# Mutating a nanobody against the molybdopterin converting factor small subunit

Our target was the small subunit of molybdopterin converting factor from Peptococcaceae, possibly only one domain of it, and the binder was a nanobody. Residues are numbered sequentially along each chain as shown.

Target sequence: MTVKIQVKFFAQLAIQTGCRSCTLEVPNNFYQAIEVIGARFNLPAKEKLGTYYSILINGKGYSYGLADNYELKDEDTLAFVPILSGG

Starting nanobody: QVQLVESGGGVVQTGDSLMLSCTVSGHTSSTIYDGWFRQTPRKQREFVAAIGVLFGSTIYGNSVKGRFTVSRDNAKNMVYLRMNSLKPEDTAVYFCAVGTKIRPVSSDASDYDYWGQGTQVTVSS

Structure prediction before any mutation:
Amino acid sequence: MTVKIQVKFFAQLAIQTGCRSCTLEVPNNFYQAIEVIGARFNLPAKEKLGTYYSILINGKGYSYGLADNYELKDEDTLAFVPILSGG
Amino acid sequence: QVQLVESGGGVVQTGDSLMLSCTVSGHTSSTIYDGWFRQTPRKQREFVAAIGVLFGSTIYGNSVKGRFTVSRDNAKNMVYLRMNSLKPEDTAVYFCAVGTKIRPVSSDASDYDYWGQGTQVTVSS
């Protein structure tokens, strides 16, 4: 099952991906969706990416490792935003 | 071109644990997901487990869910299959595989482009 979402990349990722904001069709499972997004835009693996960026769902939540079965809905927004270290 | 070498196979007893390893080398930047499959003389190749390279998402075959765990060490390009509570029915040649197409992690062998040589696991009664 797939959903249509907005993907937003900030700062260096916006430049690297060429996608400040894009509509994508992705699997509705959150973890499967970010695998596809990462592959499509040649993102680094989570060990490197997670050092500098977090993923927000509809402007909320820090999503790494939360729920294995989390499902995205149509019109959701996934934003890859810089994080502040230390905290 | 991606090369895969499995290791860790052997003969164990029912109830034992075993960990298989797969070394992924060559053009490893093209890998999107890794899979484990197994083959017995009597059956077609069976899906065991798979893992996404970038974020570590996993799926498992129904016959191994809850007993087997797939994991990946991205720094070493190693894929692991930890097999617990082994049964005689788990006896097979186990193959590591790589998919390079941009898609969700797959249980379908046809979605995998590169395959290892296989390692034998034998579970005795």
């Amino acid at each position: 099952m797939t959903v249509k979402i907005q993907v937003k990349f900030f700062a260096q990722l916006a430049i690297q991906t060429g996608c400040r904001s894009c509509t994508l069709e992705v699997p509705n499972n959150f973890y499967q969706a970010i695998e596809v997004i990462g592959a499509r835009f040649n993102l680094p693996a989570k060990e490197k990416l997670g050092t500098y960026y977090s993923i927000l769902i509809n402007g909320k939540g820090y999503s790494y490792g939360l729920a294995d079965n989390y499902e995205l809905k149509d019109e959701d927004t996934l934003a890859f935003v810089p994080i502040l270290s230390g905290g | 071109q991606v090369q895969l070498v499995e290791s860790g196979g052997g003969v164990v007893q029912t109830g034992d644990s075993l960990m298989l390893s797969c070394t992924v080398s060559g053009h490893t930047s093209s890998t999107i997901y890794d899979g484990w499959f197994r083959q017995t003389p009597r059956k077609q190749r069976e899906f065991v487990a798979a893992i996404g390279v970038l974020f570590g998402s996993t799926i498992y075959g129904n016959s191994v869910k809850g007993r087997f765990t797939v994991s990946r060490d991205n720094a070493k390009n190693m894929v692991y299959l930890r097999m617990n509570s082994l049964k005689p029915e788990d006896t097979a040649v186990y193959f590591c595989a790589v998919g390079t197409k941009i898609r969700p992690v797959s249980s379908d062998a046809s979605d995998y482009d590169y395959w290892g040589q296989g390692t034998q696991v034998t579970v005795s009664s």

Every structure and every outcome in this talk was computed by a model, not measured at the bench, so whether any of these designs really binds is unknown.

## Mutant 1: Gly56 to Asn

The starting design was our first running best. Its Gly56 sat in CDR2, where its backbone hydrogen-bonded to target Glu35. The mutation put an asparagine there.

The Gly56 to Asn form of the binder was predicted to grip the target far less tightly, so the running best stayed as it was. The model settled on no trustworthy placement, which leaves no new contacts to read. Asparagine has a backbone too, so the old contact alone doesn't explain the loss.

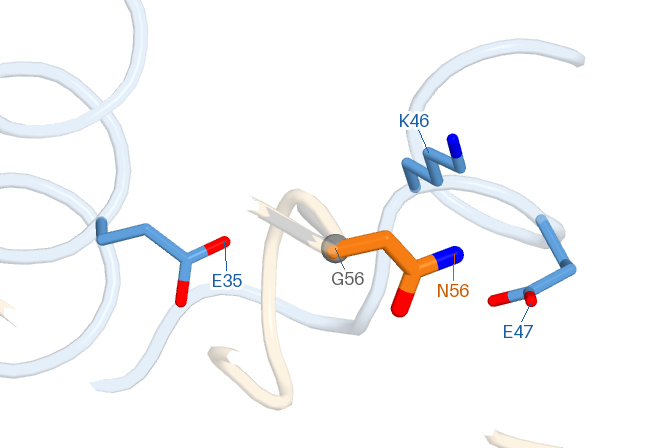
Close-up of Gly56 to Asn laid onto the earlier design's pose, with the old side chain in gray, the new one in orange and target residues Glu35, Lys46 and Glu47 in blue. Dashes in these pictures mark polar contacts in a single prediction; the text counts only contacts that most of the models share.

## Mutant 2: Pro104 to Ser

Next came CDR3. Pro104 packed against Pro27 and Val36 of the target, a small nonpolar patch. The mutation replaced it with serine.

In the Pro104 to Ser variant, the binder's hold on the target was predicted to be much weaker, and the mutation was dropped. Again the model gave no reliable pose. Serine is smaller and more polar than proline, so it probably offered that patch less nonpolar cover.

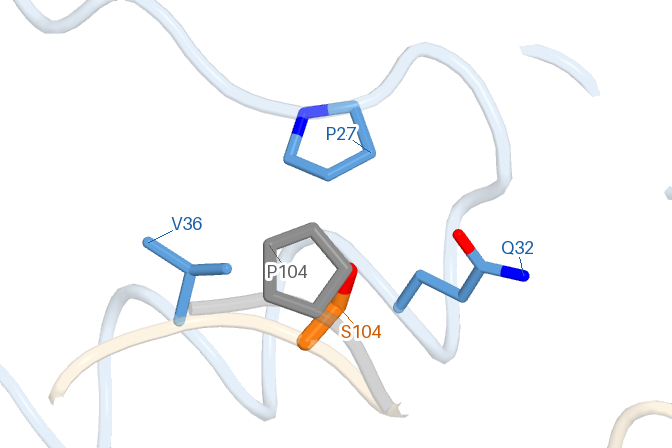
Close-up of Pro104 to Ser, with target residues Pro27, Gln32 and Val36.

## Mutant 3: Arg103 to Leu

One residue earlier in CDR3, Arg103 only grazed target Val36. This mutation traded its long, positively charged side chain for leucine.

The interaction between the target and the Arg103 to Leu variant was predicted to suffer badly, and the starting design remained the running best. No dependable pose came back. So slight a contact doesn't account for so large a loss, and the cause stays open.

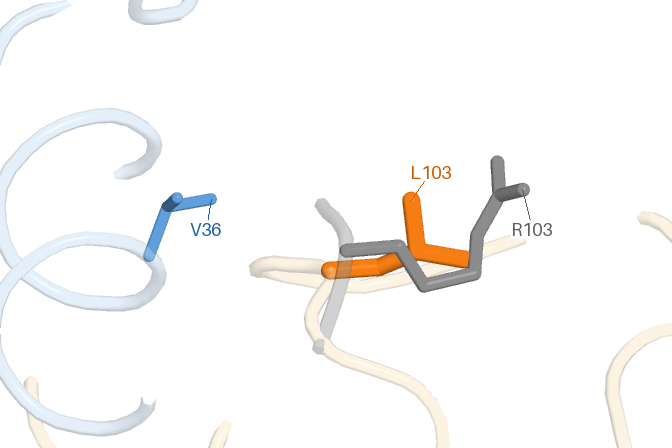
Close-up of Arg103 to Leu laid onto the earlier design's pose, with target residue Val36.

## Mutant 4: Gly52 to Leu

Back in CDR2, Gly52 made only marginal contact with target Glu35. Here leucine took the place of a residue with no side chain at all.

Owing to Gly52 to Leu, the complex was predicted to weaken greatly, and we kept the running best. The model could not place this mutant with confidence. Leucine adds considerable bulk, and perhaps there was little room for it, though the contacts don't prove that.

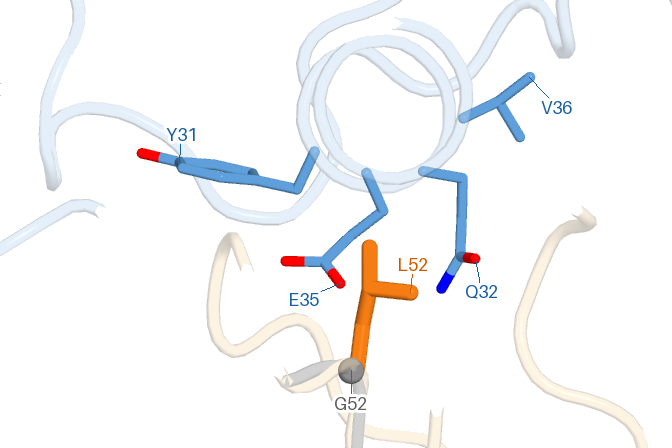
Close-up of Gly52 to Leu laid onto the earlier design's pose, with target residues Tyr31, Gln32, Glu35 and Val36.

## Mutant 5: Gly56 to Leu

We returned to Gly56, whose backbone bonded to target Glu35. This time the incoming residue was leucine, nonpolar where asparagine had been polar.

Bottom line on Gly56 to Leu: much poorer predicted binding, and no change to the running best. Once more there was no pose worth interpreting. In this starting background, then, a polar and a nonpolar side chain had both failed at position 56, and the contacts don't say why.

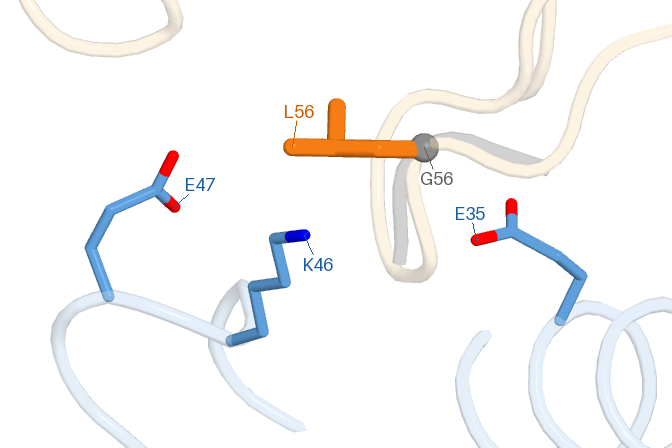
Close-up of Gly56 to Leu laid onto the earlier design's pose, with target residues Glu35, Lys46 and Glu47.

## Mutant 6: Val105 to Asp

Val105, in CDR3, hydrogen-bonded through its backbone to target Gln32. The mutation exchanged its nonpolar side chain for a negatively charged one.

The Val105 to Asp form of the binder was predicted to grip the target far less tightly, so it was not carried forward. The predicted complex was too uncertain to yield contacts. Aspartate could in principle keep a backbone bond, so the new charge may have been the problem.

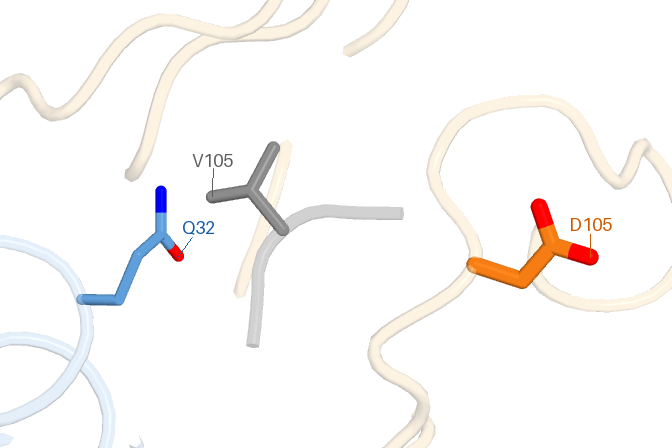
Close-up of Val105 to Asp laid onto the earlier design's pose, with target residue Gln32.

## Mutant 7: Leu54 to Arg

Leu54 sat in the middle of CDR2. Its side chain packed on Gly38, Ala39 and Ala45 of the target, while its backbone hydrogen-bonded to Glu35 and to the backbone of Lys46. The mutation put in arginine.

In the Leu54 to Arg variant, the binder's hold on the target was predicted to be stronger, and this mutant became the running best. Arg54 kept all of the old contacts. Its side chain added hydrogen bonds to the backbone of Gly38 and Leu43, and another to Asn42. The likely reason is that arginine is long and polar enough to make bonds that leucine's side chain cannot.

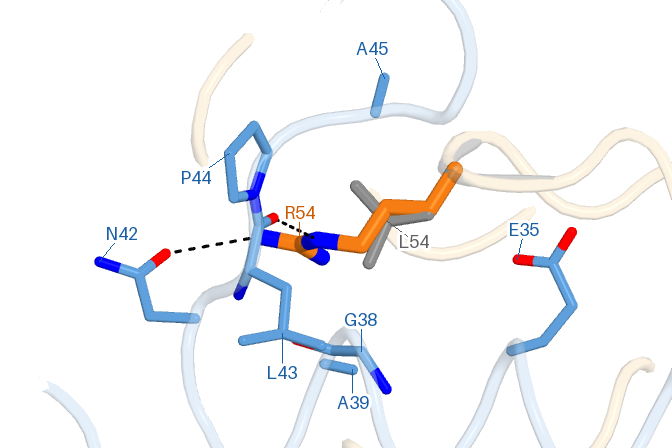
Close-up of Leu54 to Arg, with target residues Glu35, Gly38, Ala39, Asn42, Leu43, Pro44 and Ala45.

## Mutant 8: Pro104 to Asn

With Arg54 in place, we came back to Pro104, still packed on target Pro27 and Val36. The mutation was to asparagine.

The interaction between the target and the Pro104 to Asn variant was predicted to suffer, less drastically than with serine, and the Arg54 design stayed the running best. Asn104 made only fleeting contact with Met1, Pro27 and Gln32. Elsewhere, the binder's Tyr33 now packed on Glu35 and Val105 on Gln32, but Ile102 lost its packing on Ala39. A polar side chain was probably a poor substitute for proline on this nonpolar patch.

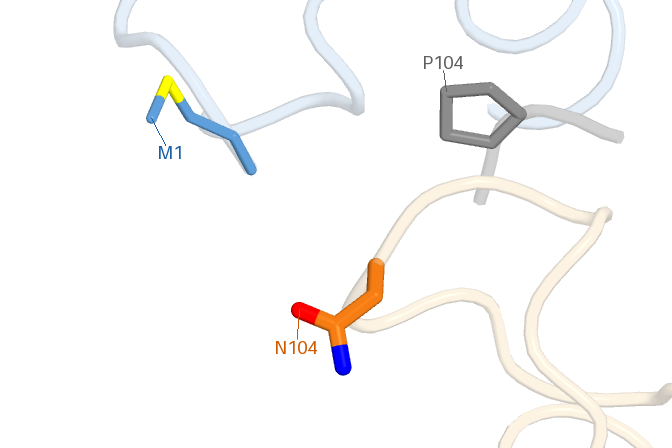
Close-up of Pro104 to Asn, with the old binder laid onto the new pose and target residue Met1 drawn.

## Mutant 9: Phe55 to Asn

Phe55, beside Arg54 in CDR2, packed on Ile34, Glu35, Lys46 and Leu49 of the target, and its backbone bonded to Glu35. The mutation replaced the aromatic ring with asparagine.

Owing to Phe55 to Asn, the complex was predicted to weaken greatly, and the running best held. No firm pose emerged. Asparagine is smaller and polar, so much of the ring's packing was probably lost.

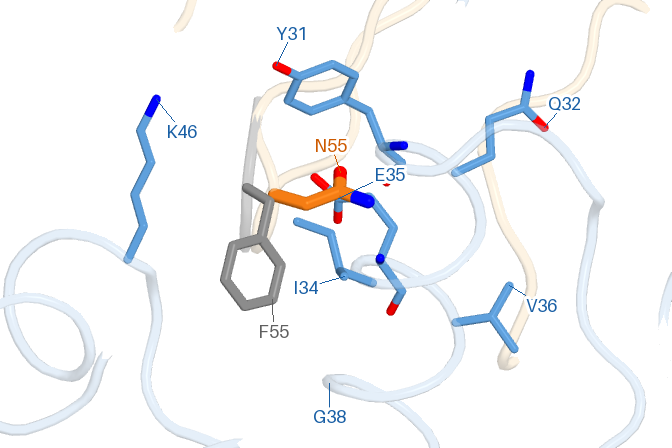
Close-up of Phe55 to Asn laid onto the earlier design's pose, with target residues Tyr31, Gln32, Ile34, Glu35, Val36, Gly38 and Lys46.

## Mutant 10: Pro104 to Ile

Pro104 had now met two polar replacements. Against the same two target residues, Pro27 and Val36, the mutation this time was to isoleucine, which is nonpolar like proline.

Bottom line on Pro104 to Ile: much poorer predicted binding, with the Arg54 design still the running best. The model was unsure where this mutant sat. Nonpolar character alone was evidently not enough; proline's compact ring may matter as well, though the contacts can't confirm it.

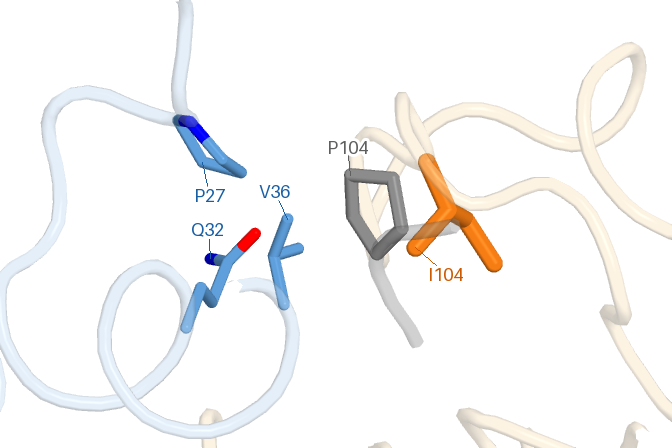
Close-up of Pro104 to Ile, with target residues Pro27, Gln32 and Val36.

## Mutant 11: Gly56 to Asn, again

This was the first mutation repeated, now in the Arg54 background. Gly56 still made its backbone bond to target Glu35.

The Gly56 to Asn form of the binder was predicted to grip the target about as tightly as the running best, which therefore kept glycine. Asn56 held the backbone bond and packed on Lys46, while Val105 gained packing on Gln32. Those additions brought no predicted benefit. The same mutation had failed badly before Arg54 was present, so background matters here, for reasons the contacts don't reveal.

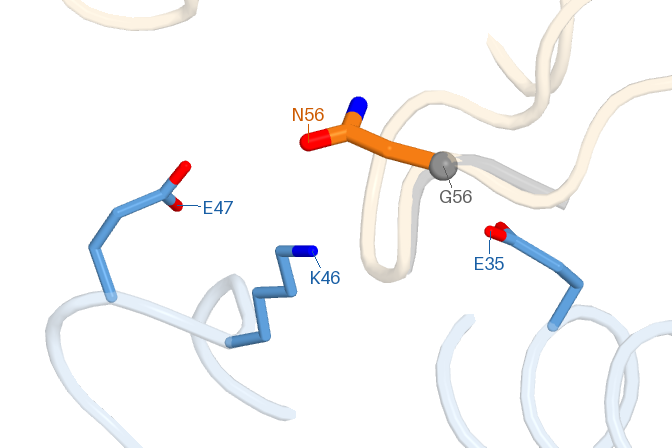
Close-up of Gly56 to Asn, with target residues Glu35, Lys46 and Glu47.

## Mutant 12: Phe55 to Arg

Phe55 came up again, with its packing on Ile34, Glu35, Lys46 and Leu49. Arginine, the incoming residue, is long but charged.

In the Phe55 to Arg variant, the binder's hold on the target was predicted to be far weaker, and the mutation was set aside. There was no credible pose to inspect. Arginine has the length but not the nonpolar ring, and its positive charge probably sat poorly near Lys46.

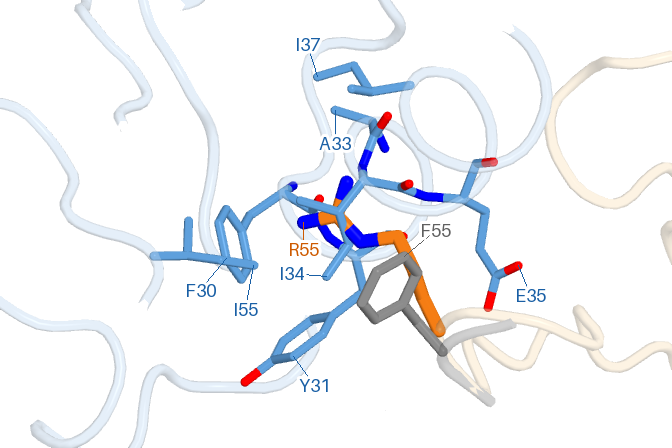
Close-up of Phe55 to Arg laid onto the earlier design's pose, with target residues Phe30, Tyr31, Ala33, Ile34, Glu35, Ile37 and Ile55.

## Mutant 13: Phe55 to Thr

At the same position, with the same contacts at stake, the next mutation was to threonine, a small side chain that is part polar and part nonpolar.

The interaction between the target and the Phe55 to Thr variant was predicted to suffer badly, leaving the running best unchanged. The pose was again unreliable. Threonine is probably too small to cover what the phenylalanine covered.

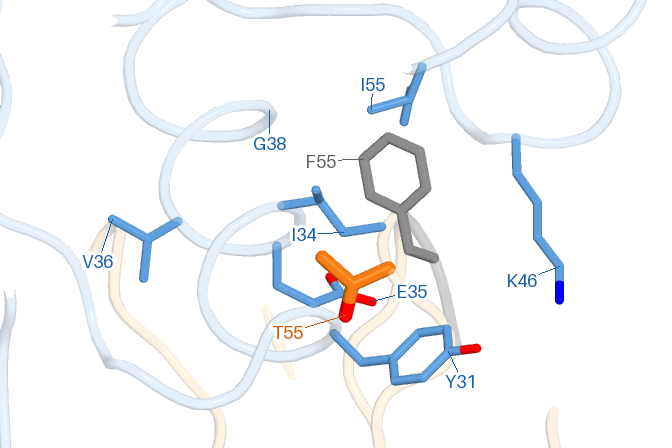
Close-up of Phe55 to Thr laid onto the earlier design's pose, with target residues Tyr31, Ile34, Glu35, Val36, Gly38, Lys46 and Ile55.

## Mutant 14: Gly56 to Tyr

Gly56, in the Arg54 background, still contributed just its backbone bond to target Glu35. The mutation introduced tyrosine, large and aromatic with a polar hydroxyl.

Owing to Gly56 to Tyr, the complex was predicted to strengthen greatly, and this mutant became the running best. Tyr56 kept the backbone bond, packed on Lys46 and Glu47, and hydrogen-bonded to Glu47. The binder's framework residue Asn74 lost its own bond to Glu47. Tyrosine probably helped by combining a broad surface with a polar group.

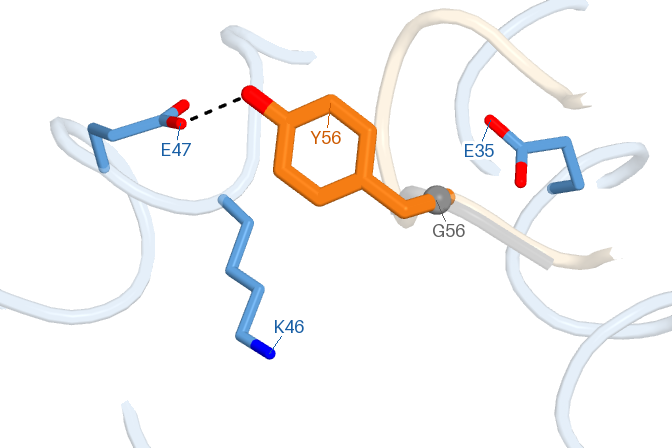
Close-up of Gly56 to Tyr, with target residues Glu35, Lys46 and Glu47.

## Mutant 15: Ile59 to Leu

Near the end of CDR2, Ile59 just brushed target Gln32. The mutation to leucine kept the size and the nonpolar character, changing only the branching.

Bottom line on Ile59 to Leu: predicted binding essentially unaffected, so Ile59 stayed in the running best. Leu59 held no lasting contact with the target. With so little touching before, there was probably little to lose.

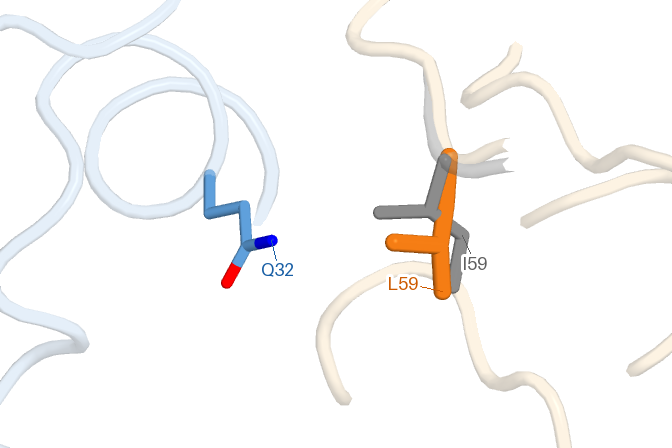
Close-up of Ile59 to Leu, with target residue Gln32.

## Mutant 16: Ile32 to Val

In CDR1, Ile32 packed on target Ala39. Valine is the same kind of side chain, one carbon shorter.

The Ile32 to Val form of the binder was predicted to grip the target about as tightly, and the running best kept isoleucine. Val32 still packed on Ala39. A small nonpolar partner probably asks for little more than a nonpolar neighbor.

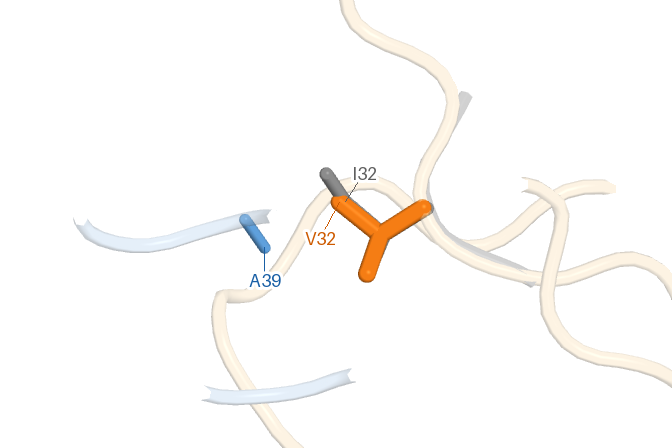
Close-up of Ile32 to Val, with target residue Ala39.

## Mutant 17: Phe55 to His

In the new background, Phe55 packed on Tyr64 of the target as well as Ile34, Glu35, Lys46 and Leu49. Histidine, the replacement, is also aromatic, but smaller and more polar.

In the Phe55 to His variant, the binder's hold on the target was predicted to be far weaker, and phenylalanine stayed. The model offered no secure pose. An aromatic ring by itself was apparently insufficient; this site probably needs a larger, nonpolar one.

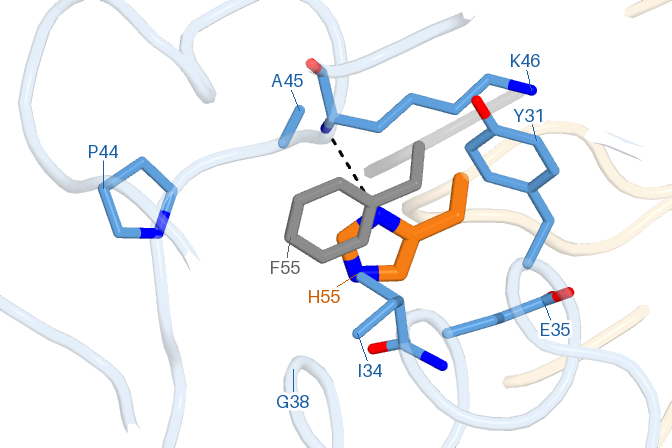
Close-up of Phe55 to His, with target residues Tyr31, Ile34, Glu35, Gly38, Pro44, Ala45 and Lys46.

## Mutant 18: Ser57 to Thr

Ser57, next to Tyr56 in CDR2, packed on target Tyr31 and Gln32 and hydrogen-bonded to Glu35 through both backbone and side chain. Threonine keeps the hydroxyl and adds a methyl group.

The interaction between the target and the Ser57 to Thr variant was predicted to benefit, and this mutant became the running best. Thr57 kept its bonds to Glu35, packed on that residue too, and gained a side-chain bond to the backbone of Tyr31. Val105 regained its backbone bond to Gln32, while Val53 lost one to Glu35 and Phe55 lost its packing on Tyr64. The extra methyl probably improved the packing without costing the hydroxyl.

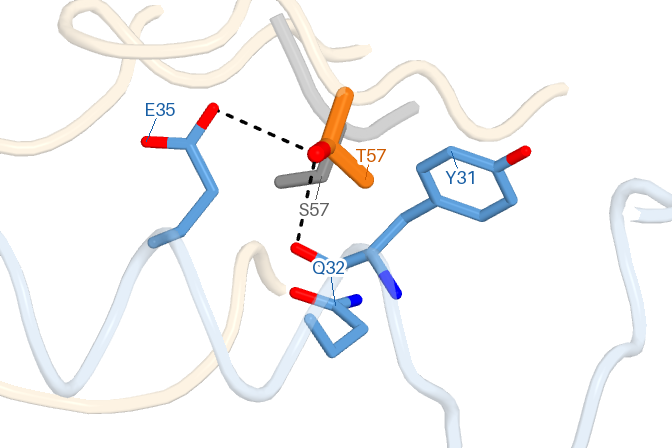
Close-up of Ser57 to Thr, with target residues Tyr31, Gln32 and Glu35.

## Where the design ended up

That last mutant was the overall best: the starting nanobody with Arg54, Tyr56 and Thr57. It was predicted to bind far better than the start.

Final nanobody: QVQLVESGGGVVQTGDSLMLSCTVSGHTSSTIYDGWFRQTPRKQREFVAAIGVRFYTTIYGNSVKGRFTVSRDNAKNMVYLRMNSLKPEDTAVYFCAVGTKIRPVSSDASDYDYWGQGTQVTVSS

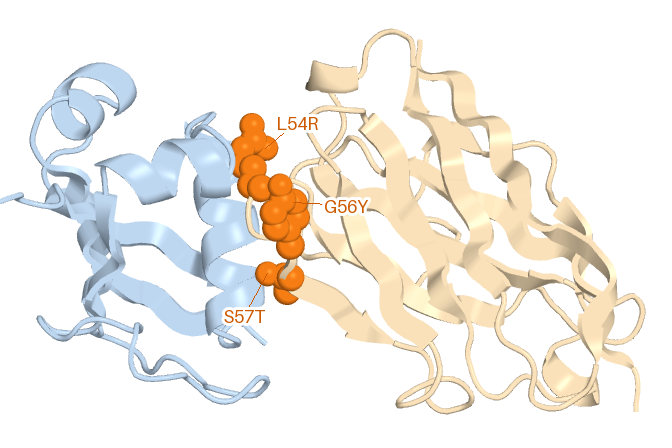
The whole final complex, with the target in pale blue, the binder in pale orange and the side chains that differ from the start as orange spheres.

## What this target wants from a binder

The predictions favor a CDR2 that carries most of the interface, over the target's helix from Tyr31 to Ala39 and the stretch from Asn42 to Glu47. Position 55 wants phenylalanine: polar, charged, small and smaller aromatic replacements all did far worse. Position 54 favors a long side chain that can both pack and hydrogen-bond, as arginine did near Gly38, Asn42 and Leu43. Position 57 favors threonine, with a hydroxyl for Glu35 and a methyl for packing.

Position 56 favors tyrosine, beside Lys46 and Glu47, but only once Arg54 is present, as far as we know. Tyrosine was never tried without it, and asparagine went from harmful to neutral between the two backgrounds. Leucine failed in the original one and was not retried.

In CDR3, the predictions favor keeping Pro104 against Pro27 and Val36, since serine, asparagine and isoleucine all lost ground. They also favor avoiding a negative charge at 105, and leaving Arg103 and, in CDR2, Gly52 alone, though each of these rests on a single mutant. Ile32 and Ile59 tolerated close nonpolar relatives, so there seems little to gain there from such small changes.